# Redesigning a helical minibinder against Rad52

The binder covers a long surface of the DNA repair protein Rad52. This surface runs from a small loop, across the face of a beta sheet, and onto a group of helices with aromatic and other nonpolar side chains.

Target sequence: MGNKMTQINKKNMEIWEQLSKTNPKYTKPINKGWGTITTIDPMYQIKMMTNQFGPIGKGWSYHVNYHYTDKLIFAEVSIKYCLDAEWREFGPVCSVAPLGKNNGKLDDEAPKKAMTDALTKAFSHIGLCADVFLNEFDGNKYVIDDFDDQNSVKKTTGSTLNNNVANIKRRQNG

Starting binder: SKEELERQLEEIERQLEETRQQLIEVSAEPDSDYVDKELDRLMKKFDKLHKKQIKVYYQYVNA

All structures and binding outcomes here are predictions from computer-built interfaces, not measurements.

The 63-residue binder has two helices. Helix 1 lies against target Leu72 and Phe74 in the sheet and Thr69 in the loop, while the binder's connecting turn meets target Lys71. Helix 2 crosses the target strand from Cys94 to Val96, then passes target Lys121, His125, Phe133, Leu134 and Trp16. Each variant is built on the current lead, initially the starting binder, and compared with it. Mutations always refer to the binder.

## Along helix 2

The binder bearing Asp47 to His, His50 to Asn and Tyr58 to Leu is predicted to underperform the current lead and is set aside. In the lead, Asp47 sits near the like charge of target Asp117, His50 hydrogen-bonds to the backbone of target Cys94 and rests on Lys121, and Tyr58 lies against target Trp16 and Leu134. The variant has no reliable docked arrangement, so its new contacts are unknown and no single mutation can be blamed.

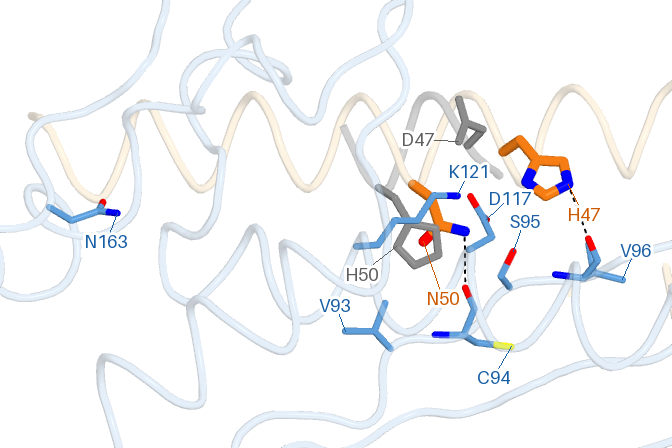
Asp47 to His and His50 to Asn near target Cys94, Asp117 and Lys121, with old side chains gray, new ones orange and target residues blue. In every panel, a dashed line is a polar contact in that particular model; the description keeps to bonds found in a majority of the models.

The sequence containing Tyr34 to Glu is expected to bind about as tightly as the lead, and is not kept. Neither residue holds a lasting contact with Rad52 from this spot early in helix 2, which probably explains why an acid can replace a ring. The binder moves somewhat, taking Met43 off target Ala97 and Tyr57 off target His125.

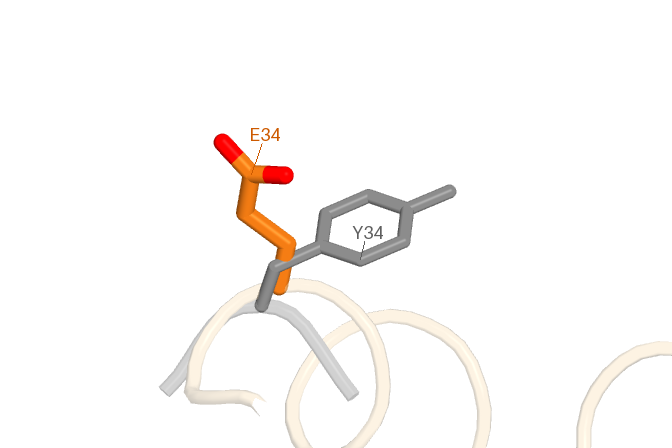
Tyr34 to Glu, with no target residue close enough to be drawn.

For predicted binding, the combination of Ser27 to Leu, His50 to Phe and Lys51 to Ser is severely detrimental and is dropped. Ser27, in helix 1, hydrogen-bonds to target Thr69, and His50 to the target Cys94 backbone. Leucine and phenylalanine side chains cannot make such bonds. Lys51 only grazes target Asn164, so the other two mutations are likelier culprits, but the model cannot place this variant with any certainty.

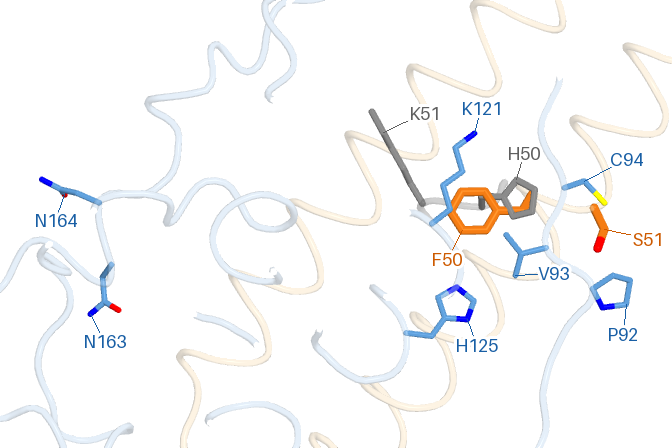
His50 to Phe and Lys51 to Ser near target Cys94, Lys121, His125 and Asn164.

The binder bearing Lys44 to Tyr outperforms the current lead in the prediction and takes its place. Neither side chain has a steady partner on the target from this position midway along helix 2. The binder resettles, bringing Val61 onto target Met13 while Tyr57 leaves target His125. The mutation is responsible for the gain, but these contacts do not show how.

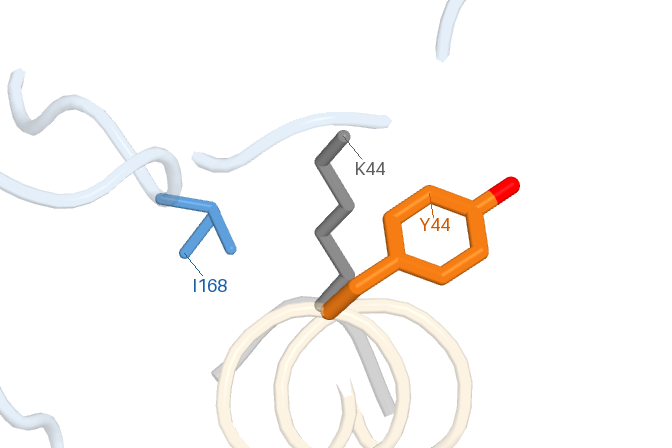
Lys44 to Tyr, shown with target Ile168.

The sequence containing Lys48 to Met is modelled as binding with essentially unchanged tightness, so Lys48 stays. The lysine has no regular target contact, and the methionine only brushes target Val143 as the binder shifts. A nonpolar side chain generally needs real burial to pay off, and this one seems to get little.

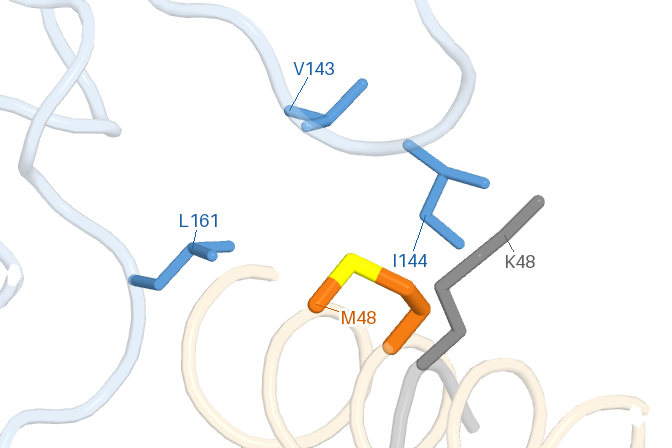
Lys48 to Met near target Val143, Ile144 and Leu161.

## The C-terminal end of helix 2

As far as predicted binding goes, the set of Lys51 to Leu, Gln53 to Asn and Asn62 to Gln is beneficial, and all three enter the lead. Leu51 lightly touches target Phe133, where the lysine had no stable partner. The shorter Asn53 turns a glancing contact with target His125 into a hydrogen bond. The longer Gln62 settles against target Met13, which the asparagine only skimmed.

With the accompanying shift, binder Tyr57 returns to target His125, and Tyr58 leans on target Ser124 and hydrogen-bonds to its backbone. This end of the helix appears better seated, though the credit cannot be divided among the mutations.

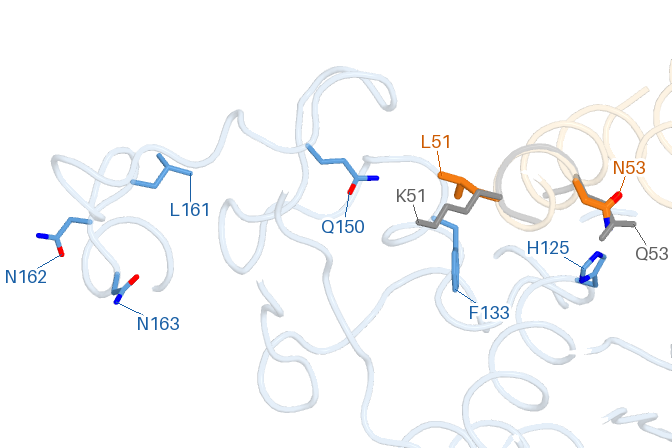
Lys51 to Leu and Gln53 to Asn near target His125 and Phe133.

The binder bearing Gln62 to Leu is predicted to perform like the current lead, which keeps its glutamine. Both residues lie against target Met13, suggesting that this contact needs some reach more than it needs an amide. Elsewhere, Tyr58 eases off target Ser124, and Tyr44 loses a contact it has in this lead with target Trp34.

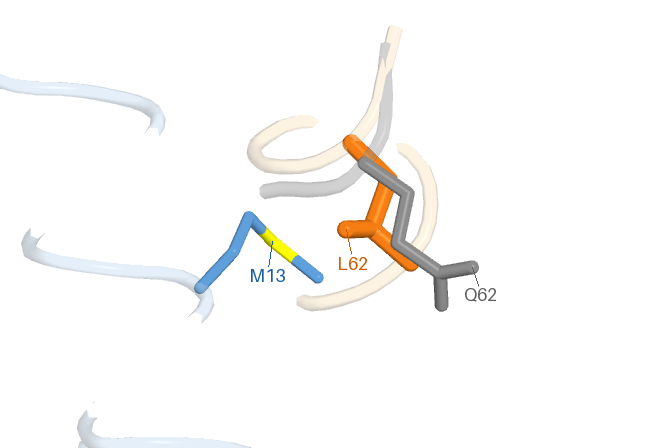
Gln62 to Leu beside target Met13.

## Contacts on the target's sheet and helices

The sequence containing Leu23 to Pro is expected to bind far more loosely and is discarded. Leu23 extends from helix 1 onto target Leu72 and Phe74, a nonpolar patch well suited to it. Proline has less reach and lacks the backbone NH that a helix relies on, so it may damage both the contact and the helix. No dependable complex emerges to confirm this.

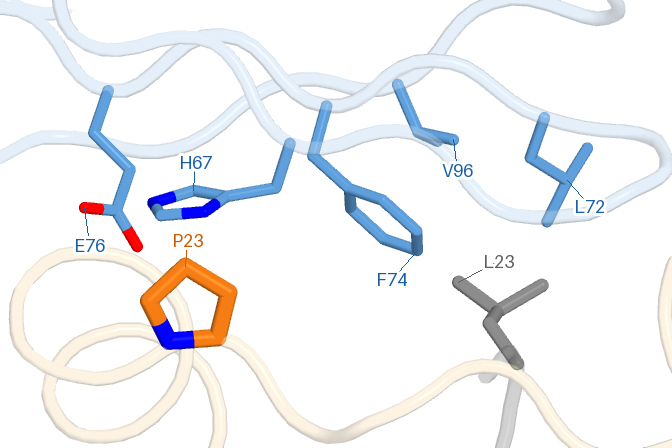
Leu23 to Pro, with the variant laid onto the earlier design's pose, near target Leu72, Phe74 and Val96.

In computed binding, Tyr57 to Asp is strongly detrimental and is not adopted. The tyrosine, late in helix 2, rests against target His125. Aspartate replaces that broad ring with a short, charged group that is costly to shield from water and is less favorable in a helix. These are plausible reasons only, since the variant finds no convincing position on Rad52.

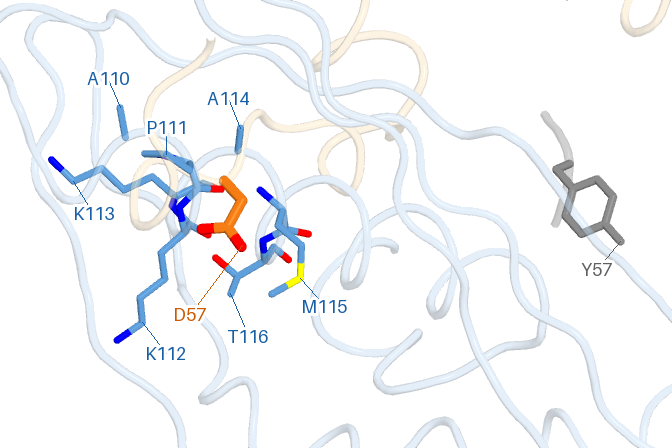
Tyr57 to Asp, with the variant laid onto the earlier design's pose, shown with target residues Ala110 to Thr116.

The binder bearing Arg20 to Val, Leu23 to Phe and Tyr58 to Ala falls far short of the current lead in the prediction, and the lead stands. Arg20 lies on target Phe74 and Cys94, next to Leu23 on the sheet. Tyr58 nestles among target Trp16, Ser124, Ala130 and Leu134. Valine and alanine remove much of two contacting side chains, while phenylalanine adds bulk to a third. The variant's placement is too uncertain to say which matters most.

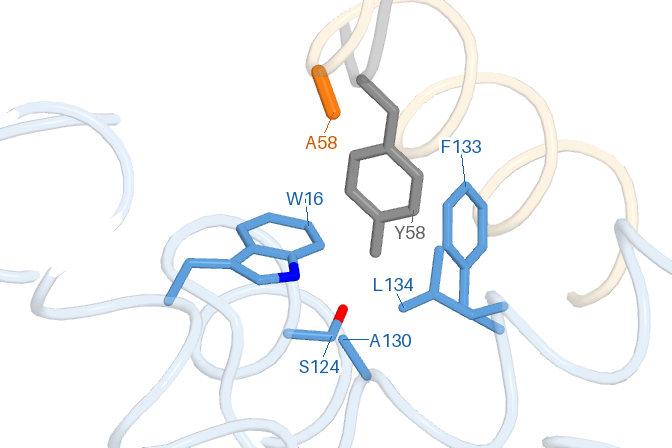
Tyr58 to Ala near target Trp16, Ser124, Ala130, Phe133 and Leu134.

The sequence containing Leu23 to Trp is predicted to bind much more weakly and is rejected. It too yields no trustworthy complex. Tryptophan is largely nonpolar, but its rigid double ring may not fit where leucine meets target Leu72 and Phe74. Taken with the proline and phenylalanine variants, this suggests that the site selects for shape and size as well as hydrophobicity.

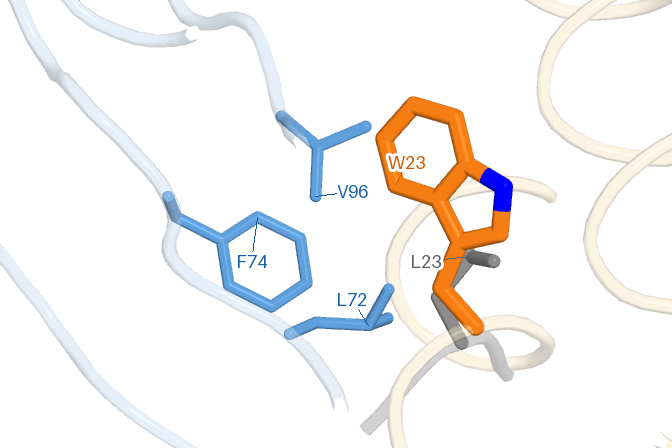
Leu23 to Trp near target Leu72, Phe74 and Val96.

## Helix 1 and the connecting turn

As far as modelled binding goes, the combination of Arg20 to His, Ala28 to Ser and Asp31 to Tyr is neutral, and none is carried forward. His20 covers target Phe74 and Cys94 as the arginine does. Ser28, like the alanine, only skirts the target loop around Asp70. Tyr31 gives up the aspartate's salt bridge with target Lys71 for a faint touch.

As the binder adjusts, Ser27 keeps a hydrogen bond to target Lys71, now backbone to backbone, while Tyr44 leaves target Trp34 and Tyr58 loses its bond to target Ser124. The salt bridge looks dispensable, unless the other mutations mask its loss.

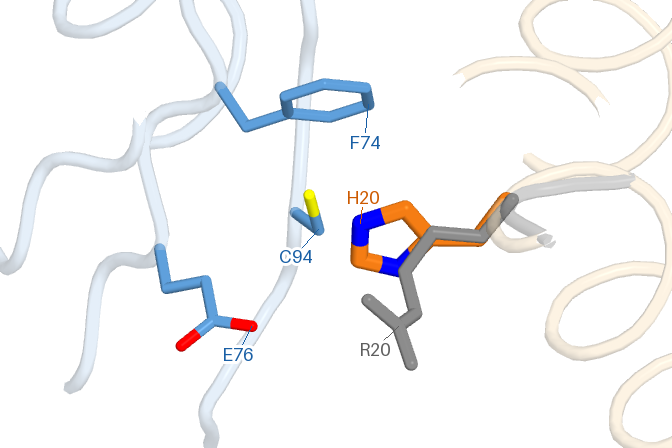
Arg20 to His, with the old binder laid onto the new pose, near target Phe74, Glu76 and Cys94.

The binder bearing Arg20 to Asp is predicted to underperform the current lead by a wide margin, so Arg20 remains. The aspartate holds no contact with target Phe74 or Cys94, and the binder docks differently altogether. Arginine and histidine both offer a flat group to lay against the sheet. Aspartate is probably too short, and its charge may be repelled by nearby target Glu76.

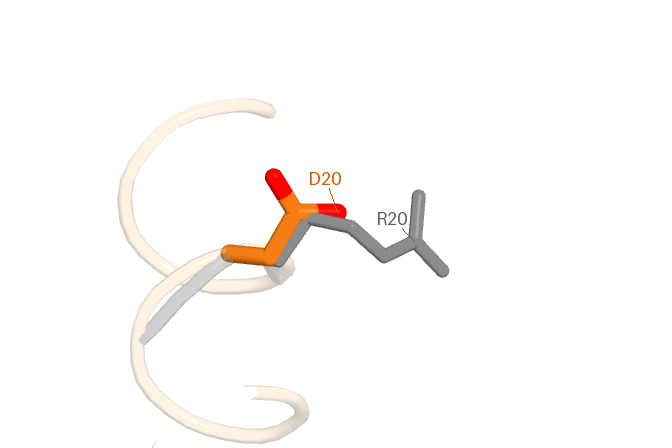
Arg20 to Asp, with the old binder laid onto the new pose and no target residue near enough to be drawn.

## The side of helix 2 facing Trp34 and Trp16

The sequence containing Tyr44 to Ala, Ile54 to Ala and Tyr58 to Ile is computed to bind far more loosely and goes no further. Ala44 no longer meets target Trp34. Ala54 gives up the isoleucine's contact with target Phe133 and only grazes Ser124 and His125. Ile58 still reaches target Trp16 and Leu134, but loses Ala130 and Ser124, hydrogen bond included. The binder shifts, and the combined loss of side-chain bulk is a reasonable explanation.

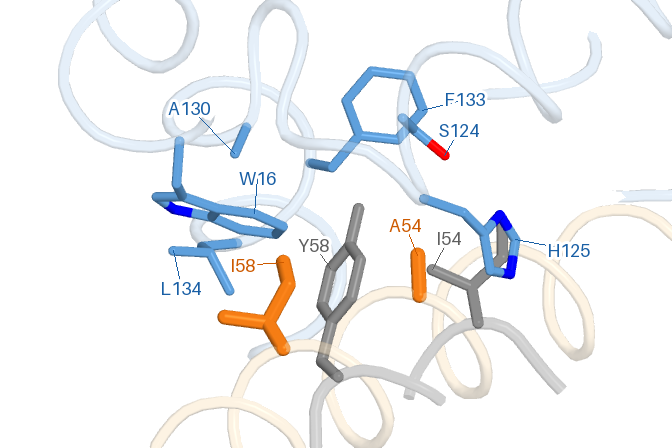
Tyr58 to Ile and Ile54 to Ala near target Trp16, Ser124, His125, Phe133 and Leu134.

For predicted binding, the set of Glu17 to Arg, Tyr44 to Lys and Tyr58 to Leu is detrimental and is left behind. Position 17 in helix 1 has no steady target contact with either charge. Lys44 reverses an earlier gain and loses target Trp34. In the shifted complex, Leu58 keeps target Trp16 and Leu134 but not Ser124 or Ala130. Losing either tyrosine could account for the decline.

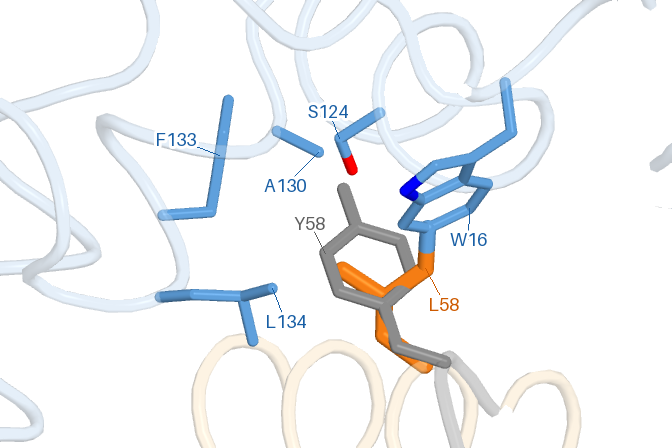
Tyr58 to Leu near target Trp16, Ser124, Ala130 and Leu134.

## The target's Thr69 loop

The binder bearing Ser27 to Ala is expected to underperform the current lead, so the serine is retained. At the end of helix 1, alanine preserves the backbone hydrogen bond to target Lys71 and the contact with Leu72. The hydrogen bond to target Thr69 disappears, and the binder moves somewhat. Because the only chemical difference is a hydroxyl, this is good evidence that the Thr69 bond contributes in the model.

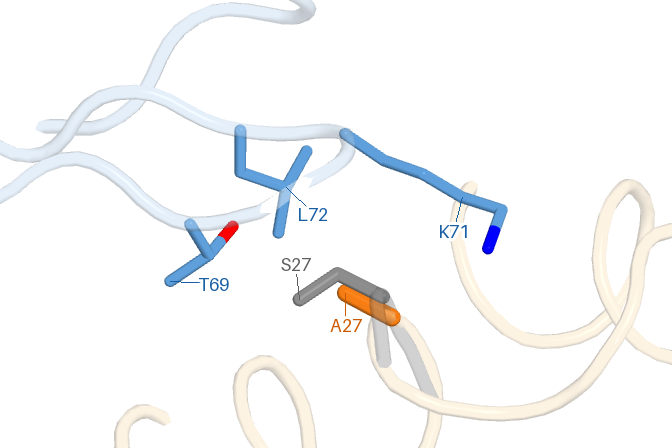
Ser27 to Ala beside target Thr69, Lys71 and Leu72.

## Around target Lys121

The sequence containing Asp47 to His is predicted to bind more tightly and becomes the current lead. In the previous lead, Asp47 forms a salt bridge with target Lys121 but also sits close to target Asp117. Histidine hydrogen-bonds to Lys121 without bringing a negative charge, so relief of repulsion is a likely explanation. The gain comes even though the binder shifts and Tyr58 loses target Ser124 and Ala130, which suggests that its hydrogen bond there is not essential.

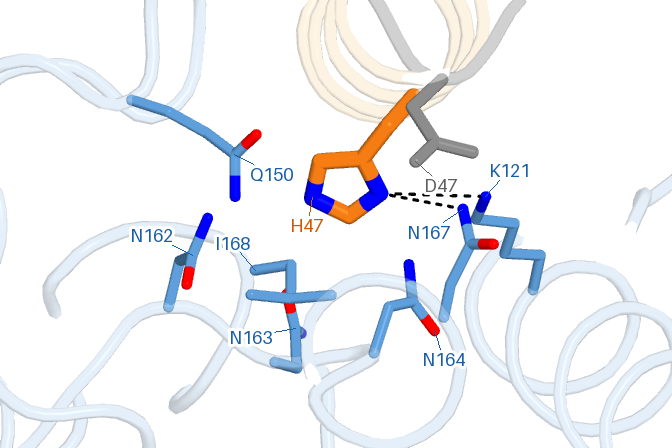
Asp47 to His near target Lys121, Gln150 and Asn162 to Asn164.

As far as computed binding goes, the combination of Glu10 to Ala, Lys48 to Met and His50 to Asn is beneficial, and all three are kept. Positions 10 and 48 have no steady target contact before or after. The smaller Asn50 preserves the histidine's hydrogen bond to the target Cys94 backbone and its contact with Lys121. The binder resettles, letting Arg20 form a salt bridge with target Glu76 and Tyr57 reach target Phe90.

Lys48 to Met was neutral alone on an earlier lead, but nothing isolates the source of this gain. Both His47 and Asn50 also appeared in the unfavorable first variant. That casts suspicion on its Tyr58 to Leu, although the surrounding sequence differs.

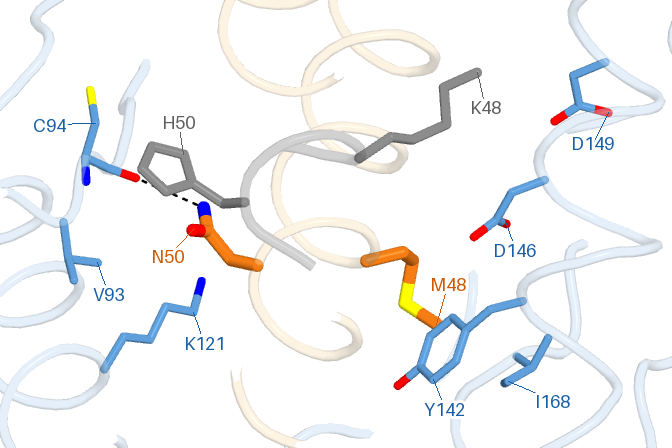
His50 to Asn and Lys48 to Met near target Val93, Cys94, Lys121 and Tyr142.

## What Rad52 wants from a binder

That variant is the best design overall, with a confidently modelled interface and far better predicted binding than the starting binder.

Final binder: SKEELERQLAEIERQLEETRQQLIEVSAEPDSDYVDKELDRLMYKFHMLNLKNIKVYYQYVQA

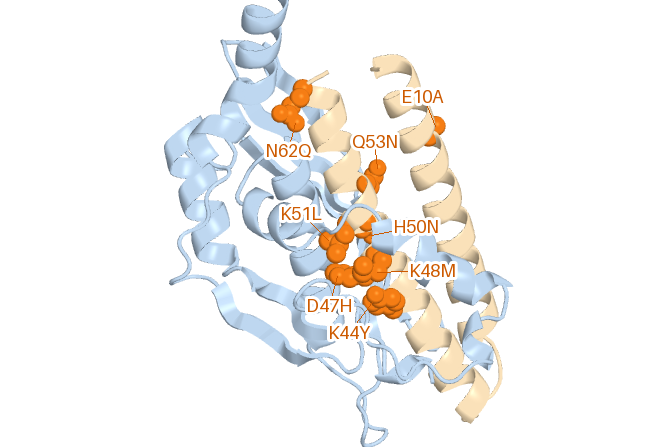
The whole final complex, with the target pale blue, the binder pale orange and side chains that differ from the start as orange spheres.

On helix 1, the predictions favor leucine at binder position 23 against target Leu72 and Phe74, and serine at 27 for its hydrogen bond to target Thr69. Position 20 suits arginine, which can both cover target Phe74 and pair with Glu76. Histidine there appears tolerated.

In the middle of helix 2, they favor tyrosine at 44 by target Trp34 and histidine at 47 by target Lys121. Position 50 appears to want a polar group that can bond to the target Cys94 backbone, such as asparagine or histidine. Binder Ile24, Met43 and Phe46 add nonpolar contacts on the sheet, though they were never varied.

Toward the C-terminus, the favored design puts Leu51 and Ile54 on target Phe133, Tyr57 on target Phe90 and His125, and Tyr58 on target Met13, Trp16 and Leu134. Every variant replacing Tyr58 fares worse, but always with other mutations present. Glutamine and leucine serve about equally at 62.

The predictions argue against aspartate at 20, 47 or 57, proline or a bulky ring at 23, loss of the hydroxyl at 27, and trimming several large helix 2 side chains at once.